The target is the XisI protein from Poribacteria bacterium.

Target sequence: MDRQRVVGRDYPSIIKQILTEYSQIKPANGEFEQEVIFDDTGKHYQLLQIGWIEGKKRVFRPVIHIDIKEDRIWIQYDGIEDGVTRELLAAGIPKDKIVLGFHSPSMRKYTEYAVE

Starting nanobody binder, numbered sequentially along its chain: EVQLVESGGGLVQPGGSLRLSCAASGRTFSIFRMGWFRQAPGQEREFVALINTKLGTTDYSDSAKGRFTISRDNAKNTVYLQMNSLKPEDTGVYFCAARAFLSKDWDYWGQGTQVTVSS

The two are predicted to dock like this:
């Protein structure tokens, strides 16, 4: 999907579009589905993977979880190899608005992203 | 079930160029990354280049950087490896590979195409 970037404003719409795009990528074996959960009131946005491995082992896990807190975008879980930060940057969100929430507070200061 | 078919290999002199192609068919909608690996006789298969099919971002091994370019034709589910300034150490079988979304492994492999760089 080709998306034009609007700088700095509608973070929920940007996040929901990114997660929706990933939810449309079908798994190879067909035993998995991706579901999105969007809570605009609480500013919580999640992509889940749900299914089975070889018809026997239950899969129910987050793929991406993003919160918006005080005008910052918190990546609480990032299960994609390239990192969801690349999607946010490509959408024009500046690095100082992104928090790598999956890092401990002490580790965040060694990144180029916001610490809080 | 995804099938990958490589083409474009051959014999070339040092300093020459080749363009490899890899056509993907079947259930290609699940593919998130495509890439190239190579294997010389008696050595392990090594990473050469990859491309992210959603963002178009690329990554290269140190030996490929600056000389090889991976690209993708989104309309044809085909990736290319443009190899310039070829050296004898580039000789080997080049394999196309694809990785499904959220997979931890390269799930699909072609049968390979031979590249020989020799005088």
């Amino acid at each position: 999907m080709d998306r034009q970037r609007v700088v700095g404003r509608d973070y929920p719409s940007i996040i929901k579009q990114i997660l929706t795009e990933y939810s449309q990528i079908k798994p190879a074996n067909g035993e998995f589905e991706q579901e999105v959960i969007f809570d605009d009131t609480g500013k919580h946005y999640q992509l889940l993977q749900i299914g089975w491995i070889e018809g026997k082992k239950r899969v129910f896990r987050p793929v991406i979880h993003i919160d918006i807190k005080e005008d910052r975008i918190w990546i609480q879980y990032d299960g994609i190899e390239d990192g969801v930060t690349r999607e946010l940057l490509a959408a024009g969100i500046p690095k100082d608005k992104i928090v790598l929430g999956f890092h401990s507070p002490s580790m965040r200061k060694y990144t180029e992203y916001a610490v809080e | 079930e995804v099938q990958l078919v490589e083409s474009g290999g051959g014999l070339v002199q040092p300093g020459g160029s080749l363009r490899l192609s890899c056509a993907a068919s079947g259930r290609t909608f699940s593919i998130f990354r495509m890439g190239w690996f190579r294997q010389a006789p008696g050595q392990e298969r090594e990473f050469v280049a990859l491309i992210n099919t959603k963002l178009g971002t690329t990554d290269y091994s140190d030996s490929a950087k600056g000389r090889f370019t991976i690209s993708r034709d989104n309309a044809k589910n085909t990736v290319y490896l443009q190899m310039n300034s070829l050296k004898p150490e580039d000789t080997g079988v080049y394999f196309c590979a694809a990785r499904a979304f959220l997979s931890k492994d390269w799930d699909y492999w072609g049968q390979g195409t031979q590249v020989t760089v020799s005088s």

All structures and binding effects described here are predicted by computation, and none comes from an experiment.

What happens when the binder's CDR1 takes the swap R33->Q?

Result: The swap is predicted to be harmful. R33 rests against target E81 and forms salt bridges with both E81 and D82, whereas the glutamine variant cannot be placed reliably on the target. Glutamine can hydrogen-bond but has no charge, so this acidic patch probably needs the arginine in the present arrangement. The starting design remains the template, the best design so far, on which the next variant is built.

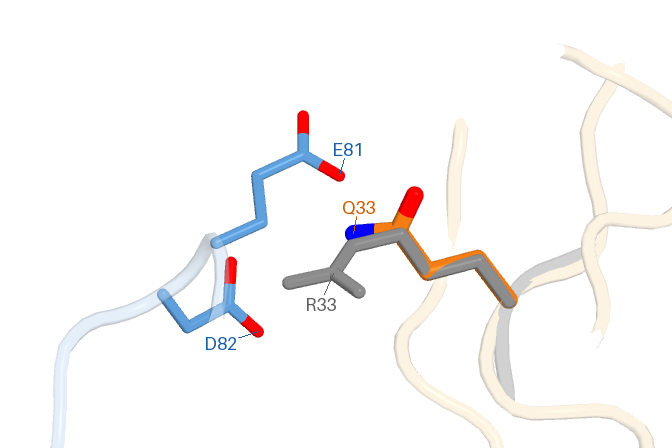
R33->Q near target E81 and D82, with the variant laid onto the earlier pose, the old side chain in gray, the new one in orange and target residues in blue. In every panel, a dashed line is a polar contact in that particular model; the description keeps to bonds found in a majority of the models.

How does the binder respond to F32->L, one position earlier in CDR1?

Result: This change is predicted to be helpful, and the variant becomes the template. F32 lies against target Y22 and I25, while the smaller leucine only grazes them. Both side chains suit a hydrophobic surface, and the lighter contact does not itself explain the gain.

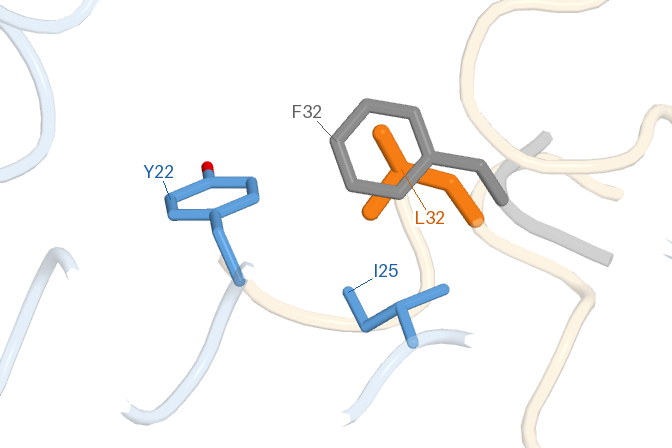
F32->L beside target Y22 and I25.

In CDR2, what does L55->T do?

Result: The prediction is that it is harmful. Binder L55 leans on target R86 and E87, and with threonine the model finds no dependable binding arrangement. Even charged residues have stems of nonpolar carbon, which leucine can cover and the shorter, more polar threonine may fail to reach. The template keeps L55.

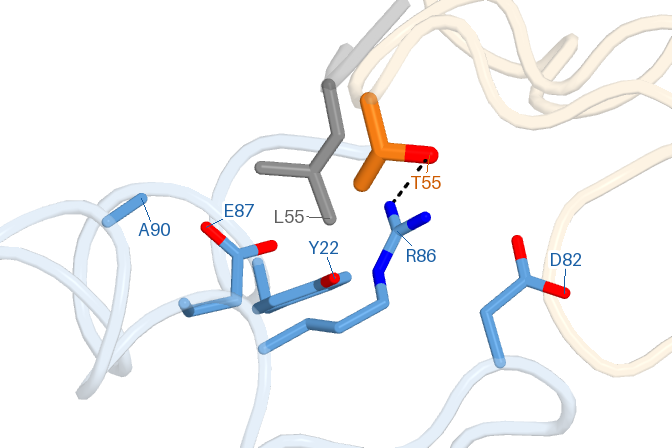
L55->T with target Y22, D82, R86, E87 and A90.

Does Y108->F, which removes a hydroxyl from CDR3, make a difference?

Result: It is predicted to be harmless, with no real gain either. Binder Y108 only brushes target A28, and phenylalanine makes no lasting contact. Elsewhere, binder T57 stops resting on target R86. Position 108 seems too peripheral for its hydroxyl to matter, and the template is unchanged.

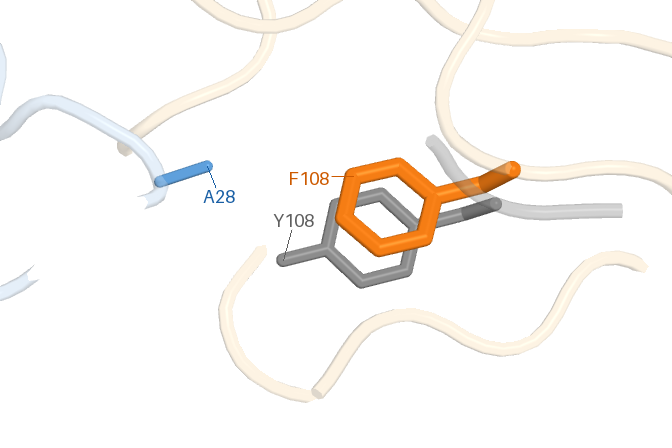
Y108->F near target A28.

What follows from L55->A in CDR2?

Result: Alanine is predicted to be very harmful. Leucine's contact with target R86 and E87 gives way to a complex whose geometry is uncertain. Alanine is nonpolar but tiny, so this result and the threonine one together suggest that the position needs reach as well as hydrophobic character. L55 stays.

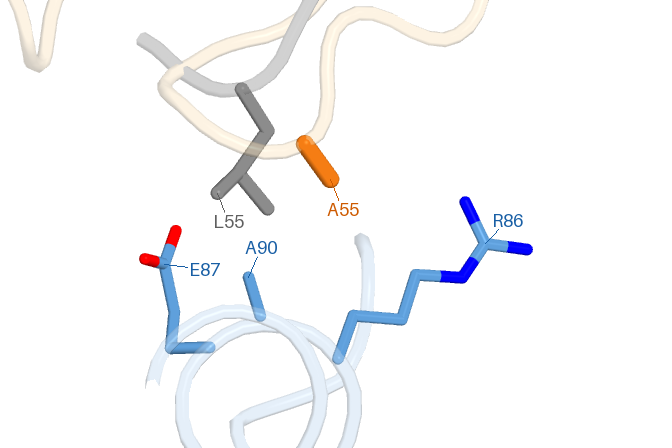
L55->A facing target R86, E87 and A90.

How does the swap L102->Y fare in CDR3?

Result: A strongly harmful effect is predicted, and the swap is dropped. Binder L102 sits against V63 on a target strand, but the tyrosine variant has no trustworthy placement. A rigid ring tipped with a hydroxyl may be hard to fit where leucine's compact branch lies.

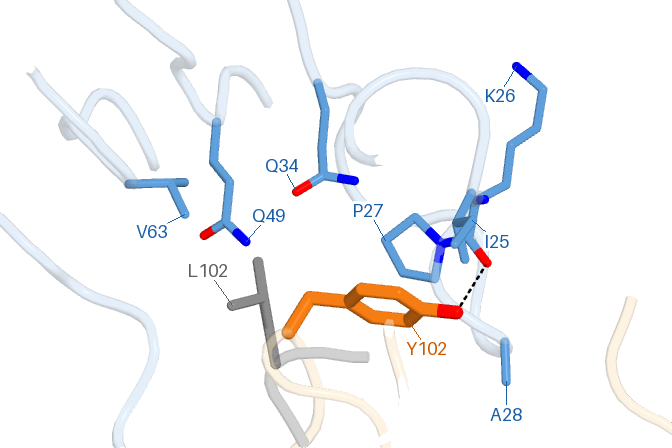
L102->Y amid target I25, P27, Q34, Q49 and V63.

What about F29->Y, which adds a hydroxyl in CDR1?

Result: The outcome is essentially unchanged, so the swap is predicted to be harmless. Either ring lies against K26 in a target loop, and the hydroxyl gains no new partner. The shared ring presumably does the same job in both, and the template retains F29.

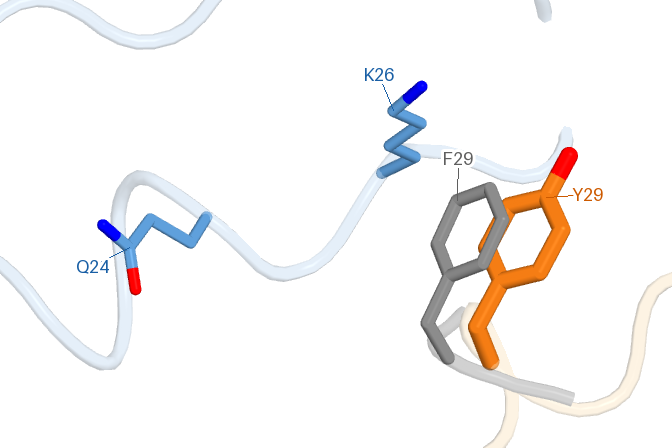
F29->Y next to target Q24 and K26.

What comes of F29->R + N52->T + D105->G, one swap in each CDR?

Result: Together they are predicted to be helpful, and all are carried into the template. The binder shifts on the target. R29 lies against target K26 as phenylalanine did and adds a backbone-to-backbone hydrogen bond with it, although their positive charges are now close. Where binder N52 hydrogen-bonded to target D82, T52 bonds to E87. Position 105 has no stable contact before or after.

The shift reaches other binder residues. S30 settles on target A28, and L32 on Y22. R33 loses its hold on target E81 and comes near the like charge of R86, while K54 gives up its salt bridge to target E21. The new seating may be what helps, but no single swap can be credited.

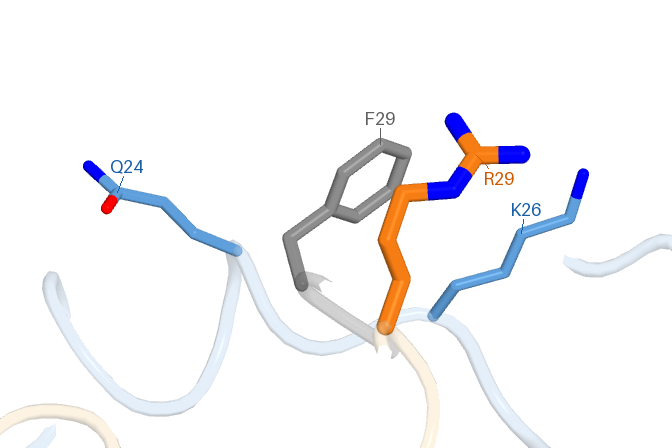
F29->R alongside target Q24 and K26.

Across CDR1 and CDR2, what is the effect of R29->H + L50->F + K54->S?

Result: This combination is predicted to be harmful and is set aside. H29 keeps the backbone bond and side-chain contact with target K26 without the charge clash, and F50 rests on target R86 as leucine did. Binder K54 stretches across target E21, Q24 and I25, whereas the short serine meets Y22 instead. Binder R99 also loses its salt bridge to target E81. Lost coverage at position 54 is a plausible cause, though the swaps cannot be separated.

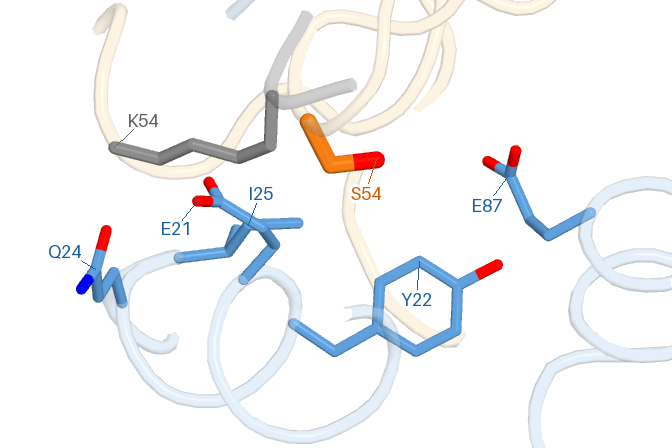
K54->S with target E21, Y22, Q24, I25 and E87.

How does K54->R alone play out in CDR2?

Result: It is predicted to be harmful, so the template keeps lysine. In place of lysine's contacts with target E21, Q24 and I25, arginine forms salt bridges with E21 and E87 and lies against Y22. The whole binder moves as well. R33 regains target E81 and escapes R86, L55 meets target R86, and L32 trades target Y22 for I25. R29 loses its backbone bond to target K26. The new salt bridges look attractive, but they apparently do not make up for leaving the previous seating.

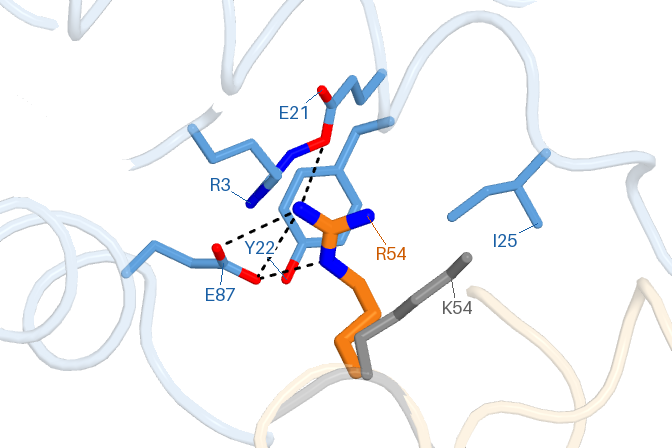
K54->R near target E21, Y22, I25 and E87, with the old binder laid onto the new pose.

What happens with S30->L + A100->V + F101->M, spanning CDR1 and CDR3?

Result: The set is predicted to be severely harmful and is discarded. In the template, binder S30 rests on target A28, A100 just reaches that same residue, and F101 nestles among target Y22, I25, Q34 and I80. The variant yields no credible complex. Larger side chains may crowd A28, or flexible methionine may fill the largely hydrophobic site less well than a flat ring, but the cause is not isolated.

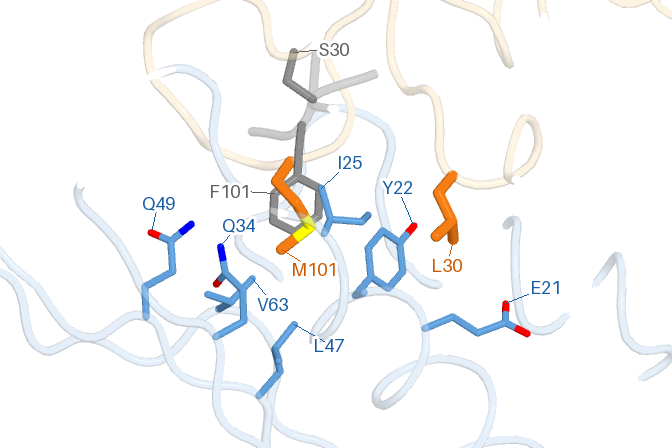
F101->M and S30->L, with target Y22, I25, Q34, L47, Q49 and V63 among the residues drawn.

What does the pair D59->R + L102->W do to CDR2 and CDR3?

Result: Predictions mark the pair as very harmful, and neither swap is kept. Binder D59 forms a salt bridge with target R86, and L102 contacts target V63 and I80. After the swaps, the binder's position is unresolved. Arginine would put a positive charge opposite R86, and tryptophan is bulkier still than the tyrosine tried earlier, so either could be responsible.

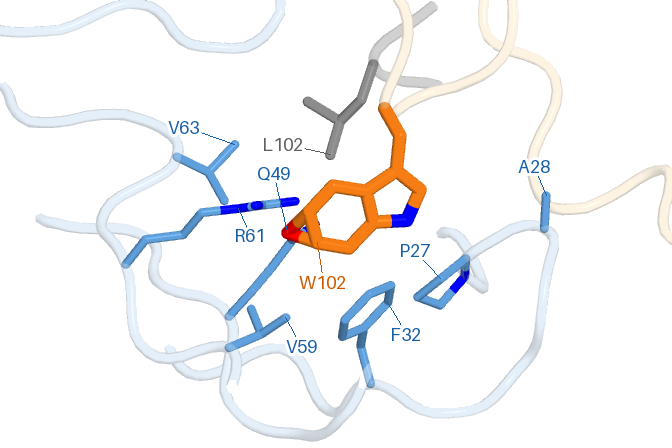
L102->W among target P27, A28, Q49, R61 and V63.

Within CDR2, how does T52->H + L55->T + T57->Y turn out?

Result: These swaps are predicted to be highly harmful, and the template stands. Binder T52 and T57 both hydrogen-bond to target E87, T57 also rests on R86 and A90, and L55 lies among target Q17, I18, E21 and E87. No reliable docking emerges for the variant. Rings in place of the small threonines could disrupt the bonds to E87, and L55->T was already unfavorable in an earlier template, though each swap's share here is unknown.

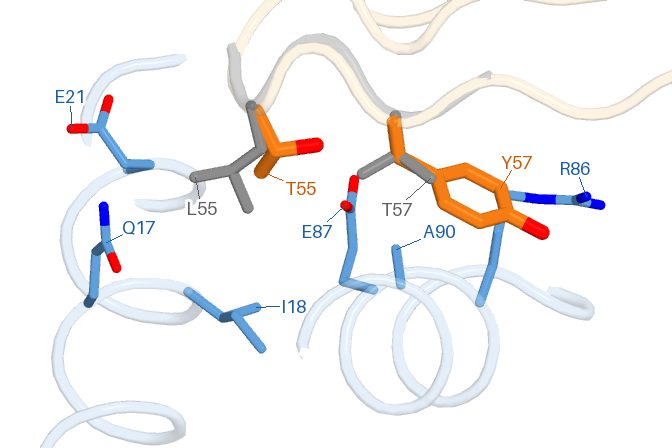
L55->T and T57->Y near target Q17, I18, E21, R86, E87 and A90, with the variant laid onto the earlier pose.

What happens when R33->Q + K54->R are made together?

Result: The pair is predicted to be helpful and enters the template. Binder R33 formed a salt bridge with target D82 but sat near the positive R86, which the neutral glutamine merely skims. R54 preserves lysine's contacts with target E21, Q24 and I25, adding a salt bridge to E21 and a hydrogen bond to Q24. Binder K104 takes over from R99 in pairing with target E81.

Each swap was unfavorable alone, so context matters. When R33->Q was first tried, R33 paired with both target E81 and D82, but in this template it has lost E81 and faces a like charge. Removing it may let R54 add its bonds without drawing the binder into the seating seen with K54->R alone.

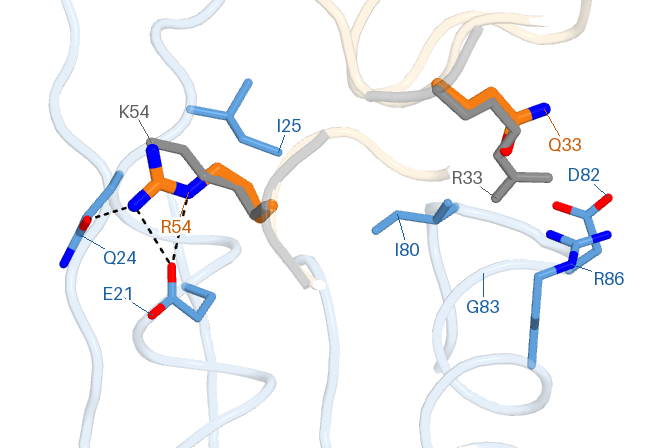
K54->R and R33->Q with target E21, Q24, I25, D82 and R86.

Back in CDR3, what does L102->F bring?

Result: Phenylalanine is predicted to be harmful, so leucine is retained. Binder L102 only lightly touches target Q49, V63, G79 and I80. The ring sits more firmly on Q49 and V63, and binder R99 gains a hydrogen bond to the backbone of target E81. These added contacts do not explain the decline. Still, every variant with an aromatic residue here has fared poorly, which suggests that the site disfavors bulky rings even without a polar group.

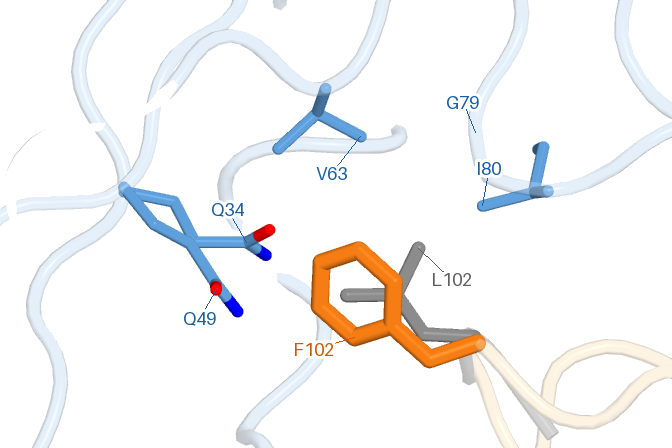
L102->F beside target Q34, Q49, V63, G79 and I80.

How does the binder take R29->S + L32->F + K104->R in CDR1 and CDR3?

Result: The combination is predicted to be harmless but no improvement, and it is not adopted. S29 keeps arginine's contact and backbone bond with target K26, as expected of a bond that needs no particular side chain. Binder F32 touches target I80 and G83 in addition to leucine's partner Y22, and R104 maintains lysine's contact and salt bridge with target E81. Binder R99 loses its salt bridge to target D82. The swaps may each be neutral, or their gains and losses may cancel.

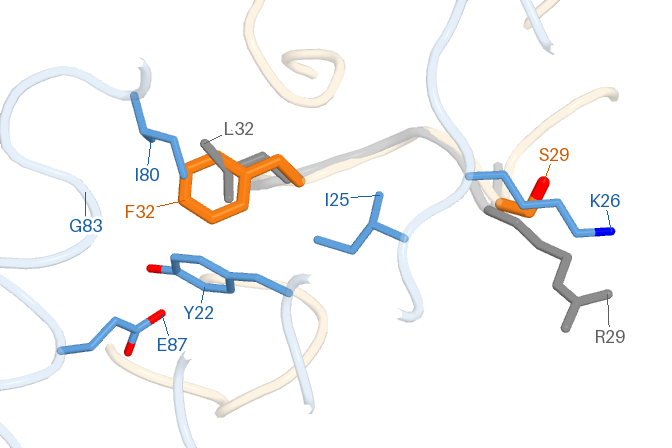
L32->F and R29->S near target Y22, I25, K26, I80, G83 and E87.

The best design overall carries F29->R + F32->L + R33->Q + N52->T + K54->R + D105->G. It is predicted to be far better than the starting binder, with a confidently modelled interface.

Final sequence: EVQLVESGGGLVQPGGSLRLSCAASGRTRSILQMGWFRQAPGQEREFVALITTRLGTTDYSDSAKGRFTISRDNAKNTVYLQMNSLKPEDTGVYFCAARAFLSKGWDYWGQGTQVTVSS

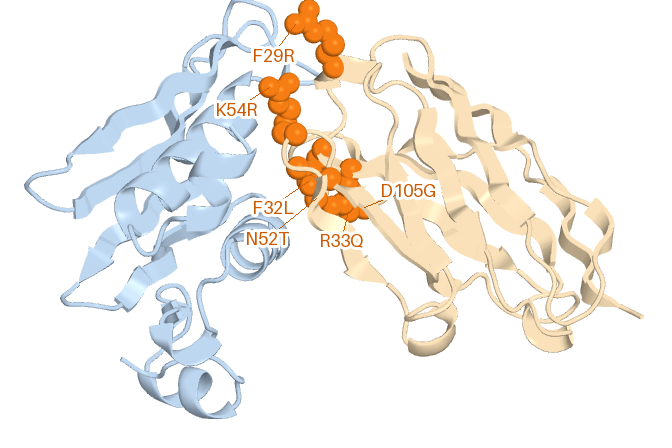
The whole final complex, with the target in pale blue, the binder in pale orange and the side chains that differ from the start as orange spheres.

For this target, the predictions favor a hydrophobic center with well-matched polar groups around it. Binder F101 covers target Y22, I25, Q34, V63 and I80, with L32 also on Y22. Binder L55 supplies a long nonpolar side chain against target I18, E21 and E87. The small hydroxyl-bearing T52 and T57 hydrogen-bond to target E87, while L50 and the acidic D59 meet target R86. Long basic side chains serve the target's other acidic residues: binder R54 pairs with E21, R99 with D82 and K104 with E81. In CDR1, R27 bonds to the backbone of target A28, the small S30 rests on that residue, and position 29 bonds through its backbone to target K26 and appears to accept varied side chains.

The predictions disfavor shortening binder L55 or putting an aromatic ring at 102. Less certainly, since these swaps came in groups, they argue against replacing F101, reversing the charge at 59, shrinking 54 or enlarging 30, 52, 57 and 100. In the final arrangement they favor arginine at 54 in partnership with neutral glutamine at 33, which keeps that position's positive charge away from target R86.